Mutating a nanobody against a Myxococcia phosphoglycolate phosphatase

The site on this phosphoglycolate phosphatase from Myxococcia is rich in carboxylates, mixed with arginines, exposed backbone and a few hydrophobic side chains. Such a surface is comfortable in water, so a binder has to replace the hydrogen bonds it displaces and pay for every charge it buries. Structures and outcomes here are all computed: a predicted score, with no assay behind it, decides each comparison.

The target sequence is: MAEIKAIAFDFDGVVLENAHVKTEAFVELFAEYGAEAQARVKAHHLDNLGISRFKKFAWIYDNVLHEPLSEEQSKALGERFSALALDKVLAAPFVTGAREALTALVAHCPMFVVSGTPQEELDLIVDRRDLRSSFREVHGSPREKPVILADLLQRYKLSRDELLFIGDGMSDYKAAVAVGVEFLARDTPDLHDQWVSLEVELRPDLRTLVDVVRGWGRV

The starting nanobody is: QVQLVESGGGLVQAGGSLRLSCAASGSDFIVLKVGWYRQAPGKQRELVATIFRGGGINYADSVKGRFTISRDNAKNTVYLQMNSLKPEDTAVYYCRHVVRIRGEIEEYWGQGTQVTVSS

Co-folded model of the target and the binder:
Amino acid sequence: MAEIKAIAFDFDGVVLENAHVKTEAFVELFAEYGAEAQARVKAHHLDNLGISRFKKFAWIYDNVLHEPLSEEQSKALGERFSALALDKVLAAPFVTGAREALTALVAHCPMFVVSGTPQEELDLIVDRRDLRSSFREVHGSPREKPVILADLLQRYKLSRDELLFIGDGMSDYKAAVAVGVEFLARDTPDLHDQWVSLEVELRPDLRTLVDVVRGWGRV
Amino acid sequence: QVQLVESGGGLVQAGGSLRLSCAASGSDFIVLKVGWYRQAPGKQRELVATIFRGGGINYADSVKGRFTISRDNAKNTVYLQMNSLKPEDTAVYYCRHVVRIRGEIEEYWGQGTQVTVSS
């Protein structure tokens, strides 16, 4: 019957409309290095939506700034990013249909958050937005998305075609491919052409998610 | 093994309609996505339409509003309804199935069916 037995959600830009806030805050962290550096930072961030901010900091220091990055500096950047973004994230609207889909699906199958947001910050947001009851488990960084997805398959005794991962970034897609799980892209203008080029199933929001899950492989 | 058989091609006047069919047979596979491609003489094969496991559909810009992809799971058949045909739609049309067999992703193509649109 239904082939999907569990659903994993990226959080930013999938459950909450907060991707633009995170993009702006991320770019602002590098304002002191000038517009050219910020443009490269923005491009890398957009190519790697859903990846831990700390992995992106490491890449930027190695590839854009060509400077070493200590663990202490990386932690400080993370705290500055959180300070720039948190209140706006807490106020962000839900992606259209997200609350309705979570409410309708919670009795159908286990649902999980799999996000690059640091675990403590993610827990705060999930609690403050009254989302804890919708999700069996909530996973943030530093754990990597492919590791989390593989661990969920094992612990819940799922085959790869029984777990659907919903994401809005290329890093989500790459994690799904690496593990071999099903993927649905939450579409956005910045990545639309890439999703089309990759022949990835996409939706503009979560209004139809219940129908997508119920009809998976049957329509 | 999966076998795909296309049918429904032919010669049609501009402005006319055709319905292509692609019947799939075989055992122990899960269909991940199905689609139609076409190849005009001297040109590269191009996407026409795809239908995904979740029911999402993608059309090439050149066919939006004129072509409709659909499927009938009881018959293991995917269709392409082609309306308002133009001479530019003249091509060999191929169906494609992307499937999972024993955890492996494989793709299969039909033999192709000719569509010729006369002015």

Numbering runs sequentially along each chain and follows no antibody scheme. At the outset, the nanobody's K33, Y37 and R96 converge on target E199, while CDR2 lies along the target loop from E199 to R203. Binder R53 and R100 both pair with E182, on a target strand. Each variant is made from the best design so far, the incumbent, and compared with it.

The first variant is I51L/F52H, in CDR2, and its predicted binding is weaker. Binder I51 has no steady contact, but F52 packs against target E199, V200 and E201. The variant cannot be placed with confidence. Losing that phenyl ring is a plausible cause, though the pair does not separate the two mutations.

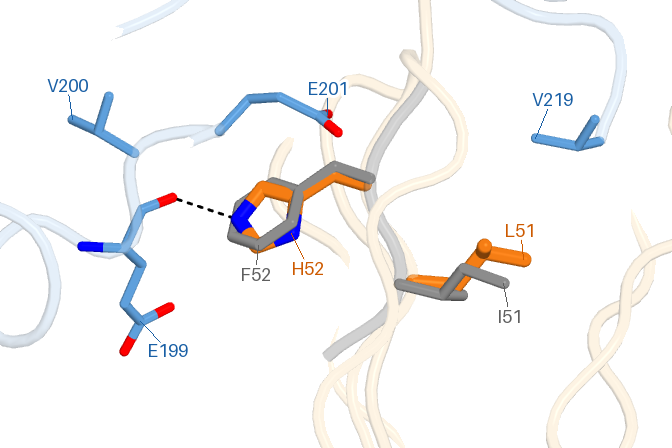
F52H and I51L near target E199, V200, E201 and V219, with old side chains gray, new ones orange and target residues blue. Dashes in these pictures mark polar contacts in a single prediction; the description keeps to bonds found in a majority of the models.

With D28S/L32V, in CDR1, the modelled interaction gets stronger. Position 28 makes no lasting contact either way, and L32 only grazes target E182, which V32 no longer does. The contacts do not explain the gain, although shedding a negative charge might help against an acidic site. Both mutations enter the incumbent.

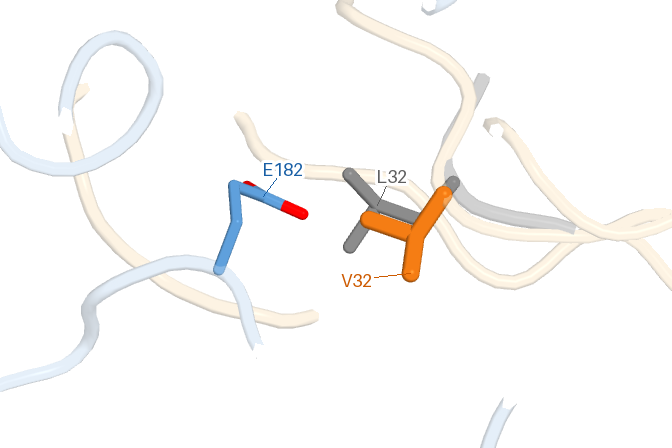
L32V beside target E182.

R100Y/G103Y, in CDR3, is far inferior by the score. Binder R100 packs on target D161, hydrogen bonds to the G180 backbone and forms a salt bridge with E182, while G103 just brushes R160. With two tyrosines, no reliable pose emerges. Tyrosine cannot replace arginine's charge, and a ring in place of glycine may also strain the loop.

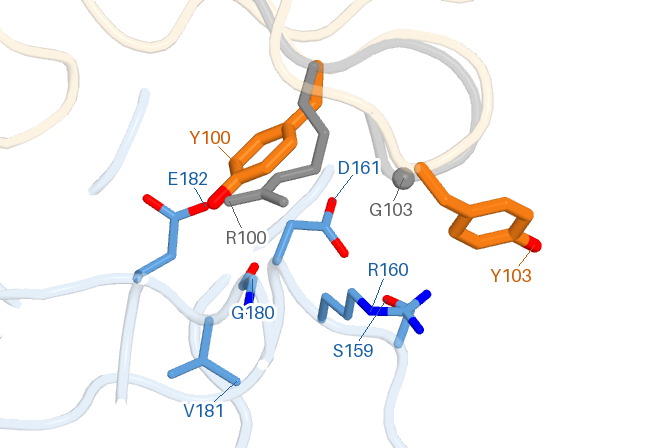
R100Y and G103Y laid onto the earlier design's pose, with target R160, D161, G180 and E182.

For G54M/R100N, predicted binding is weaker. In CDR2, M54 keeps the glycine's backbone hydrogen bonds to target E201 and R203, and adds packing on L164, L184, E201, V212 and W216. N100, however, holds none of the arginine's contacts. The pose shifts, costing the hydrogen bonds from binder K33 and Y37 to target E199 and from R53 to target G217. The new hydrophobic contact apparently does not cover these losses, and either mutation could be behind the shift.

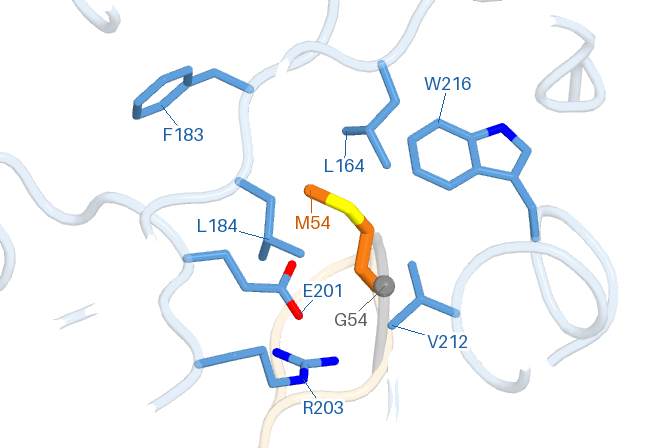
G54M among target L164, L184, E201, R203, V212 and W216.

F52V/G103I makes the modelled interaction much weaker. No trustworthy arrangement of the complex remains. Valine is hydrophobic but probably too short to cover target E199 through E201 as F52 does, and isoleucine restricts a CDR3 backbone that glycine leaves free. Their shares of the damage are unknown.

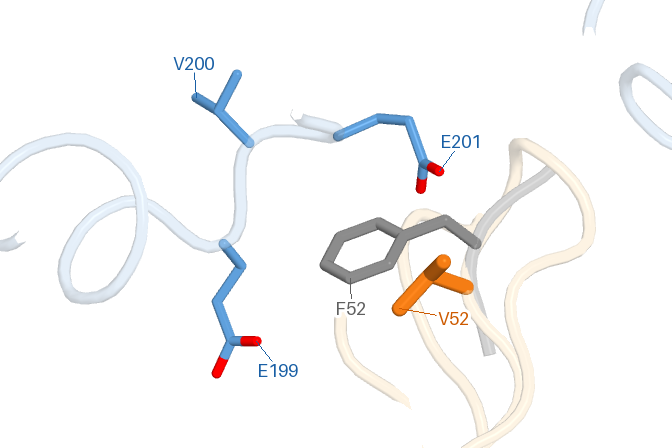
F52V against target E199, V200 and E201.

G103D alone is inferior by the score. An aspartate near target R160 could in principle form a salt bridge, but here it only skims that residue, just as the glycine does. It may be paying for charge and lost flexibility with no bond in return.

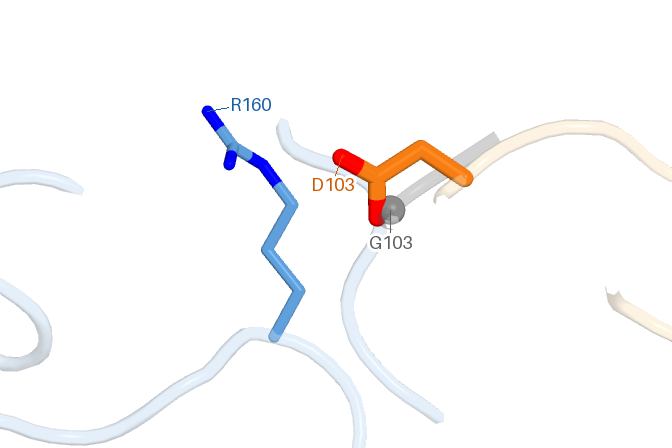
G103D near target R160.

When F52H is made by itself, predicted binding is far weaker. The packing on target E199, V200 and E201 gives way to an uncertain pose, and this time the cause is isolated. Histidine is flat and aromatic, but smaller and more polar, which suggests that this stretch of loop prefers a broad nonpolar face.

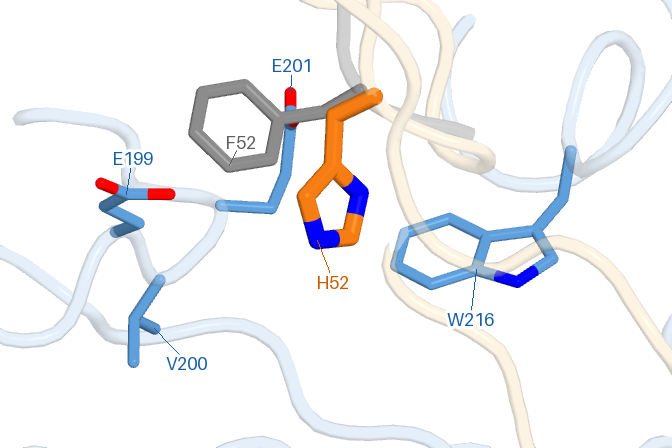
F52H with target E199, V200, E201 and W216.

Under F52M/G56N, the modelled interaction gets much weaker. M52 still packs on target V200 and E201 but lets go of E199, and N56 keeps the backbone hydrogen bond to E201. Binder K33 and Y37 lose their hydrogen bonds to E199 and G55 loses its bond to E201, while N73 picks up packing on target M1. Perhaps the rigid ring helps organize its polar neighbors, although N56 could also be disturbing the turn.

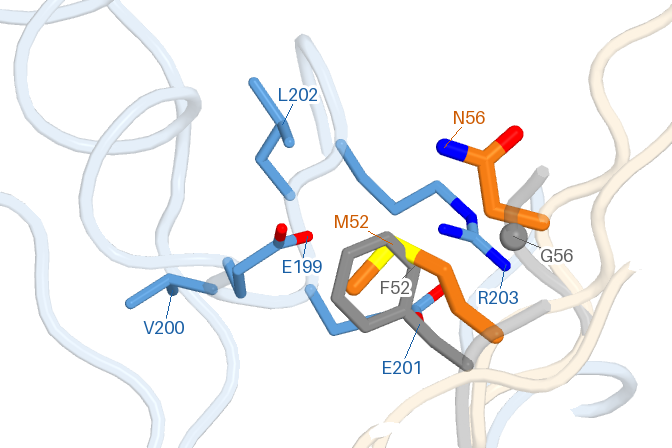
F52M and G56N along target residues E199 to R203.

T50Y/R100Y also gives much weaker predicted binding. T50, in CDR2, has only marginal contact with target E199, and the variant has no dependable pose. Tyrosine at 50 may crowd that region. All three variants that remove binder R100 lose ground, which points to its bridge with target E182, but each carries a second mutation.

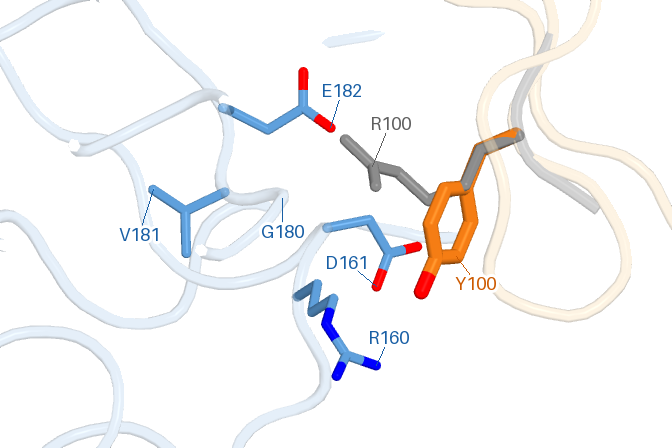
R100Y laid onto the earlier design's pose, with target R160, D161, G180 and E182.

Next is K33P, in CDR1, and it is inferior by the score. The lysine donates a hydrogen bond to the backbone of target E199, whereas proline has no donor and makes no steady contact. The salt bridge from binder R100 to target E182 also disappears, so the disturbance seems to reach CDR3.

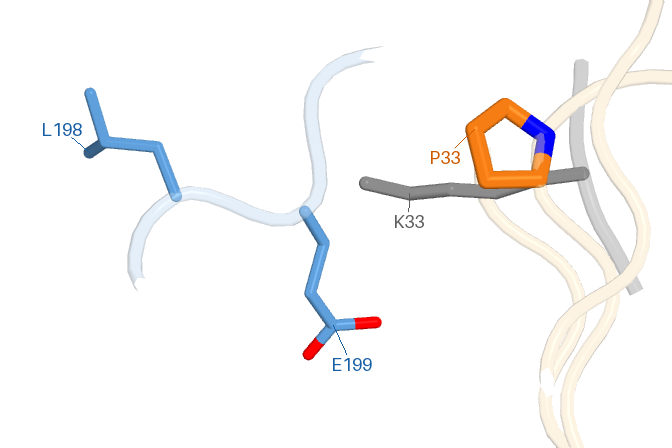
K33P beside target L198 and E199.

With F52Y/G55Y, the modelled interaction gets far weaker. Before the change, F52 packs on the target loop and the G55 backbone hydrogen bonds to target E201; afterwards the complex cannot be positioned reliably. A bulky residue may not fit this glycine-rich turn, so the extra hydroxyl at 52 cannot be judged separately.

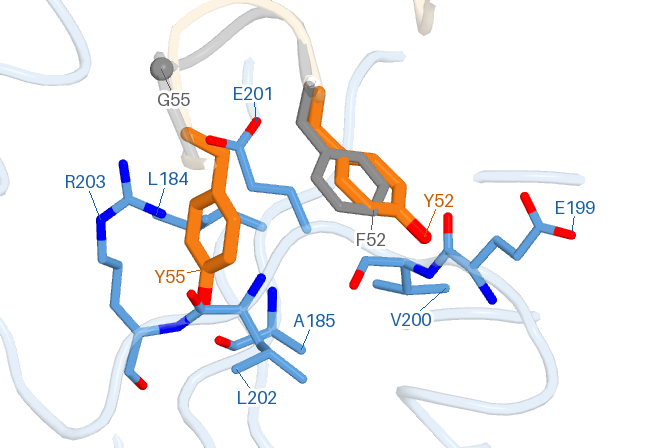
G55Y and F52Y laid onto the earlier design's pose, with target L184, A185 and E199 to R203.

I105R, in CDR3, makes predicted binding stronger. The isoleucine has no steady partner, whereas the arginine forms a salt bridge with target E182, which binder R53 and R100 already engage. R100 also gains packing on target R160, and binder E104 forms a salt bridge with that residue. A long cation seems to reach the carboxylate from an idle position and draw the loop closer. R105 is carried forward.

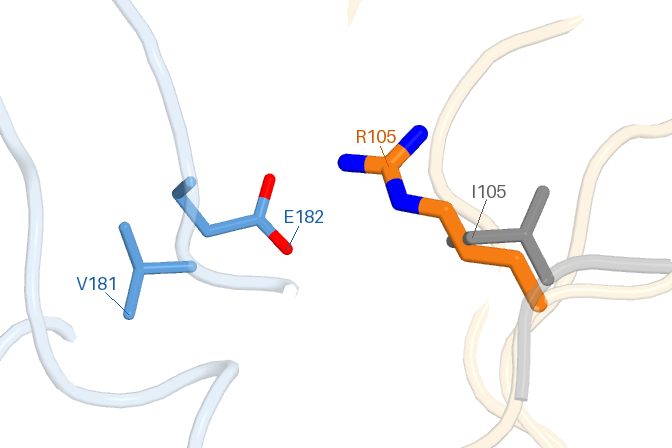
I105R with target V181 and E182.

N58M, in CDR2, is far inferior by the score. The asparagine hardly reaches target V196, on a helix, while methionine packs on V196 and L202. Binder I30 gains packing on target A2, and R100 loses its packing on R160. These modest changes do not account for so large a drop.

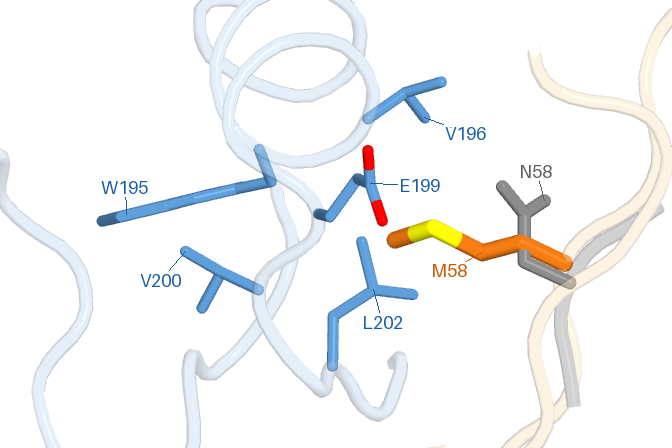
N58M near target W195, V196 and L202.

S28T/I30S, in CDR1, leaves predicted binding about the same. Position 28 stays out of contact, and position 30 only grazes target A2 and D161 with either side chain. Binder N73 gains packing on target R218 as R100 loses it on R160. These peripheral positions look tolerant, and the incumbent stays.

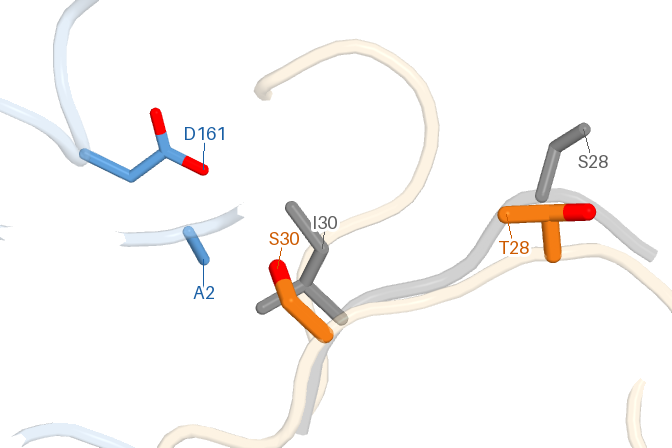
I30S and S28T, with target A2 and D161.

Combining N58M/G103D makes the modelled interaction stronger, although each mutation loses on its own. M58 now packs on target V196 and E199. D103 packs on target S159 and R160, hydrogen bonds to R160 through its own backbone, and accepts hydrogen bonds from the backbone of R160 and D161. Binder R100 adds a salt bridge to D161, Y37 packs on E199 and I30 on A2, while R53 gives up a hydrogen bond to the A2 backbone. The aspartate thus appears to be recognizing backbone amides more than the arginine's charge. Its earlier test lacked both M58 and R105, so either may enable this fit, and the credit belongs to the pair in this background. Both are kept.

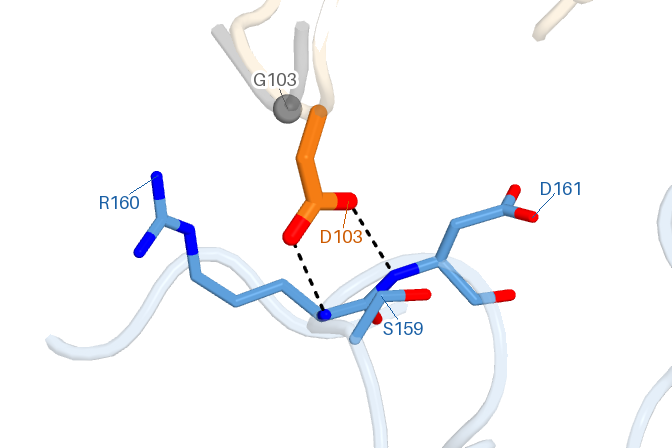
G103D with target S159, R160 and D161.

The best design overall carries D28S/L32V/N58M/G103D/I105R. Its predicted binding is far stronger than that of the starting nanobody, and its interface is modelled with confidence.

Its sequence is: QVQLVESGGGLVQAGGSLRLSCAASGSSFIVVKVGWYRQAPGKQRELVATIFRGGGIMYADSVKGRFTISRDNAKNTVYLQMNSLKPEDTAVYYCRHVVRIRDEREEYWGQGTQVTVSS

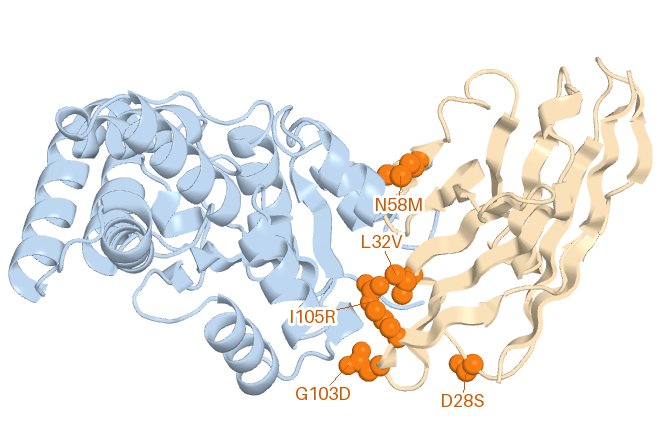
The whole final complex, with the target pale blue, the binder pale orange and side chains that differ from the start as orange spheres.

The predictions favor a binder that holds two acidic patches. At the target's E199 to R203 loop, they favor phenylalanine at binder position 52, with K33, Y37 and R96 supplying hydrogen bonds and charge to E199. The glycines at 54 to 56 present their backbone to target E201 and R203, though none is tested alone. Around target D161 and E182, the preference is for long cations, namely binder R53, R100 and R105, with E104 answering target R160. Methionine at 58 and aspartate at 103 are favored together, in the presence of R105, while positions 28 and 30 appear to leave room for choice.

The changes to avoid, by these predictions, are histidine at 52, proline at 33, and either M58 or D103 without the other. Other replacements of F52, removal of R100 and bulky residues at the CDR2 or CDR3 glycines all lose in the pairs tried. Extra hydrophobic contact is no guarantee of stronger predicted binding, especially when it comes with losses in the polar network.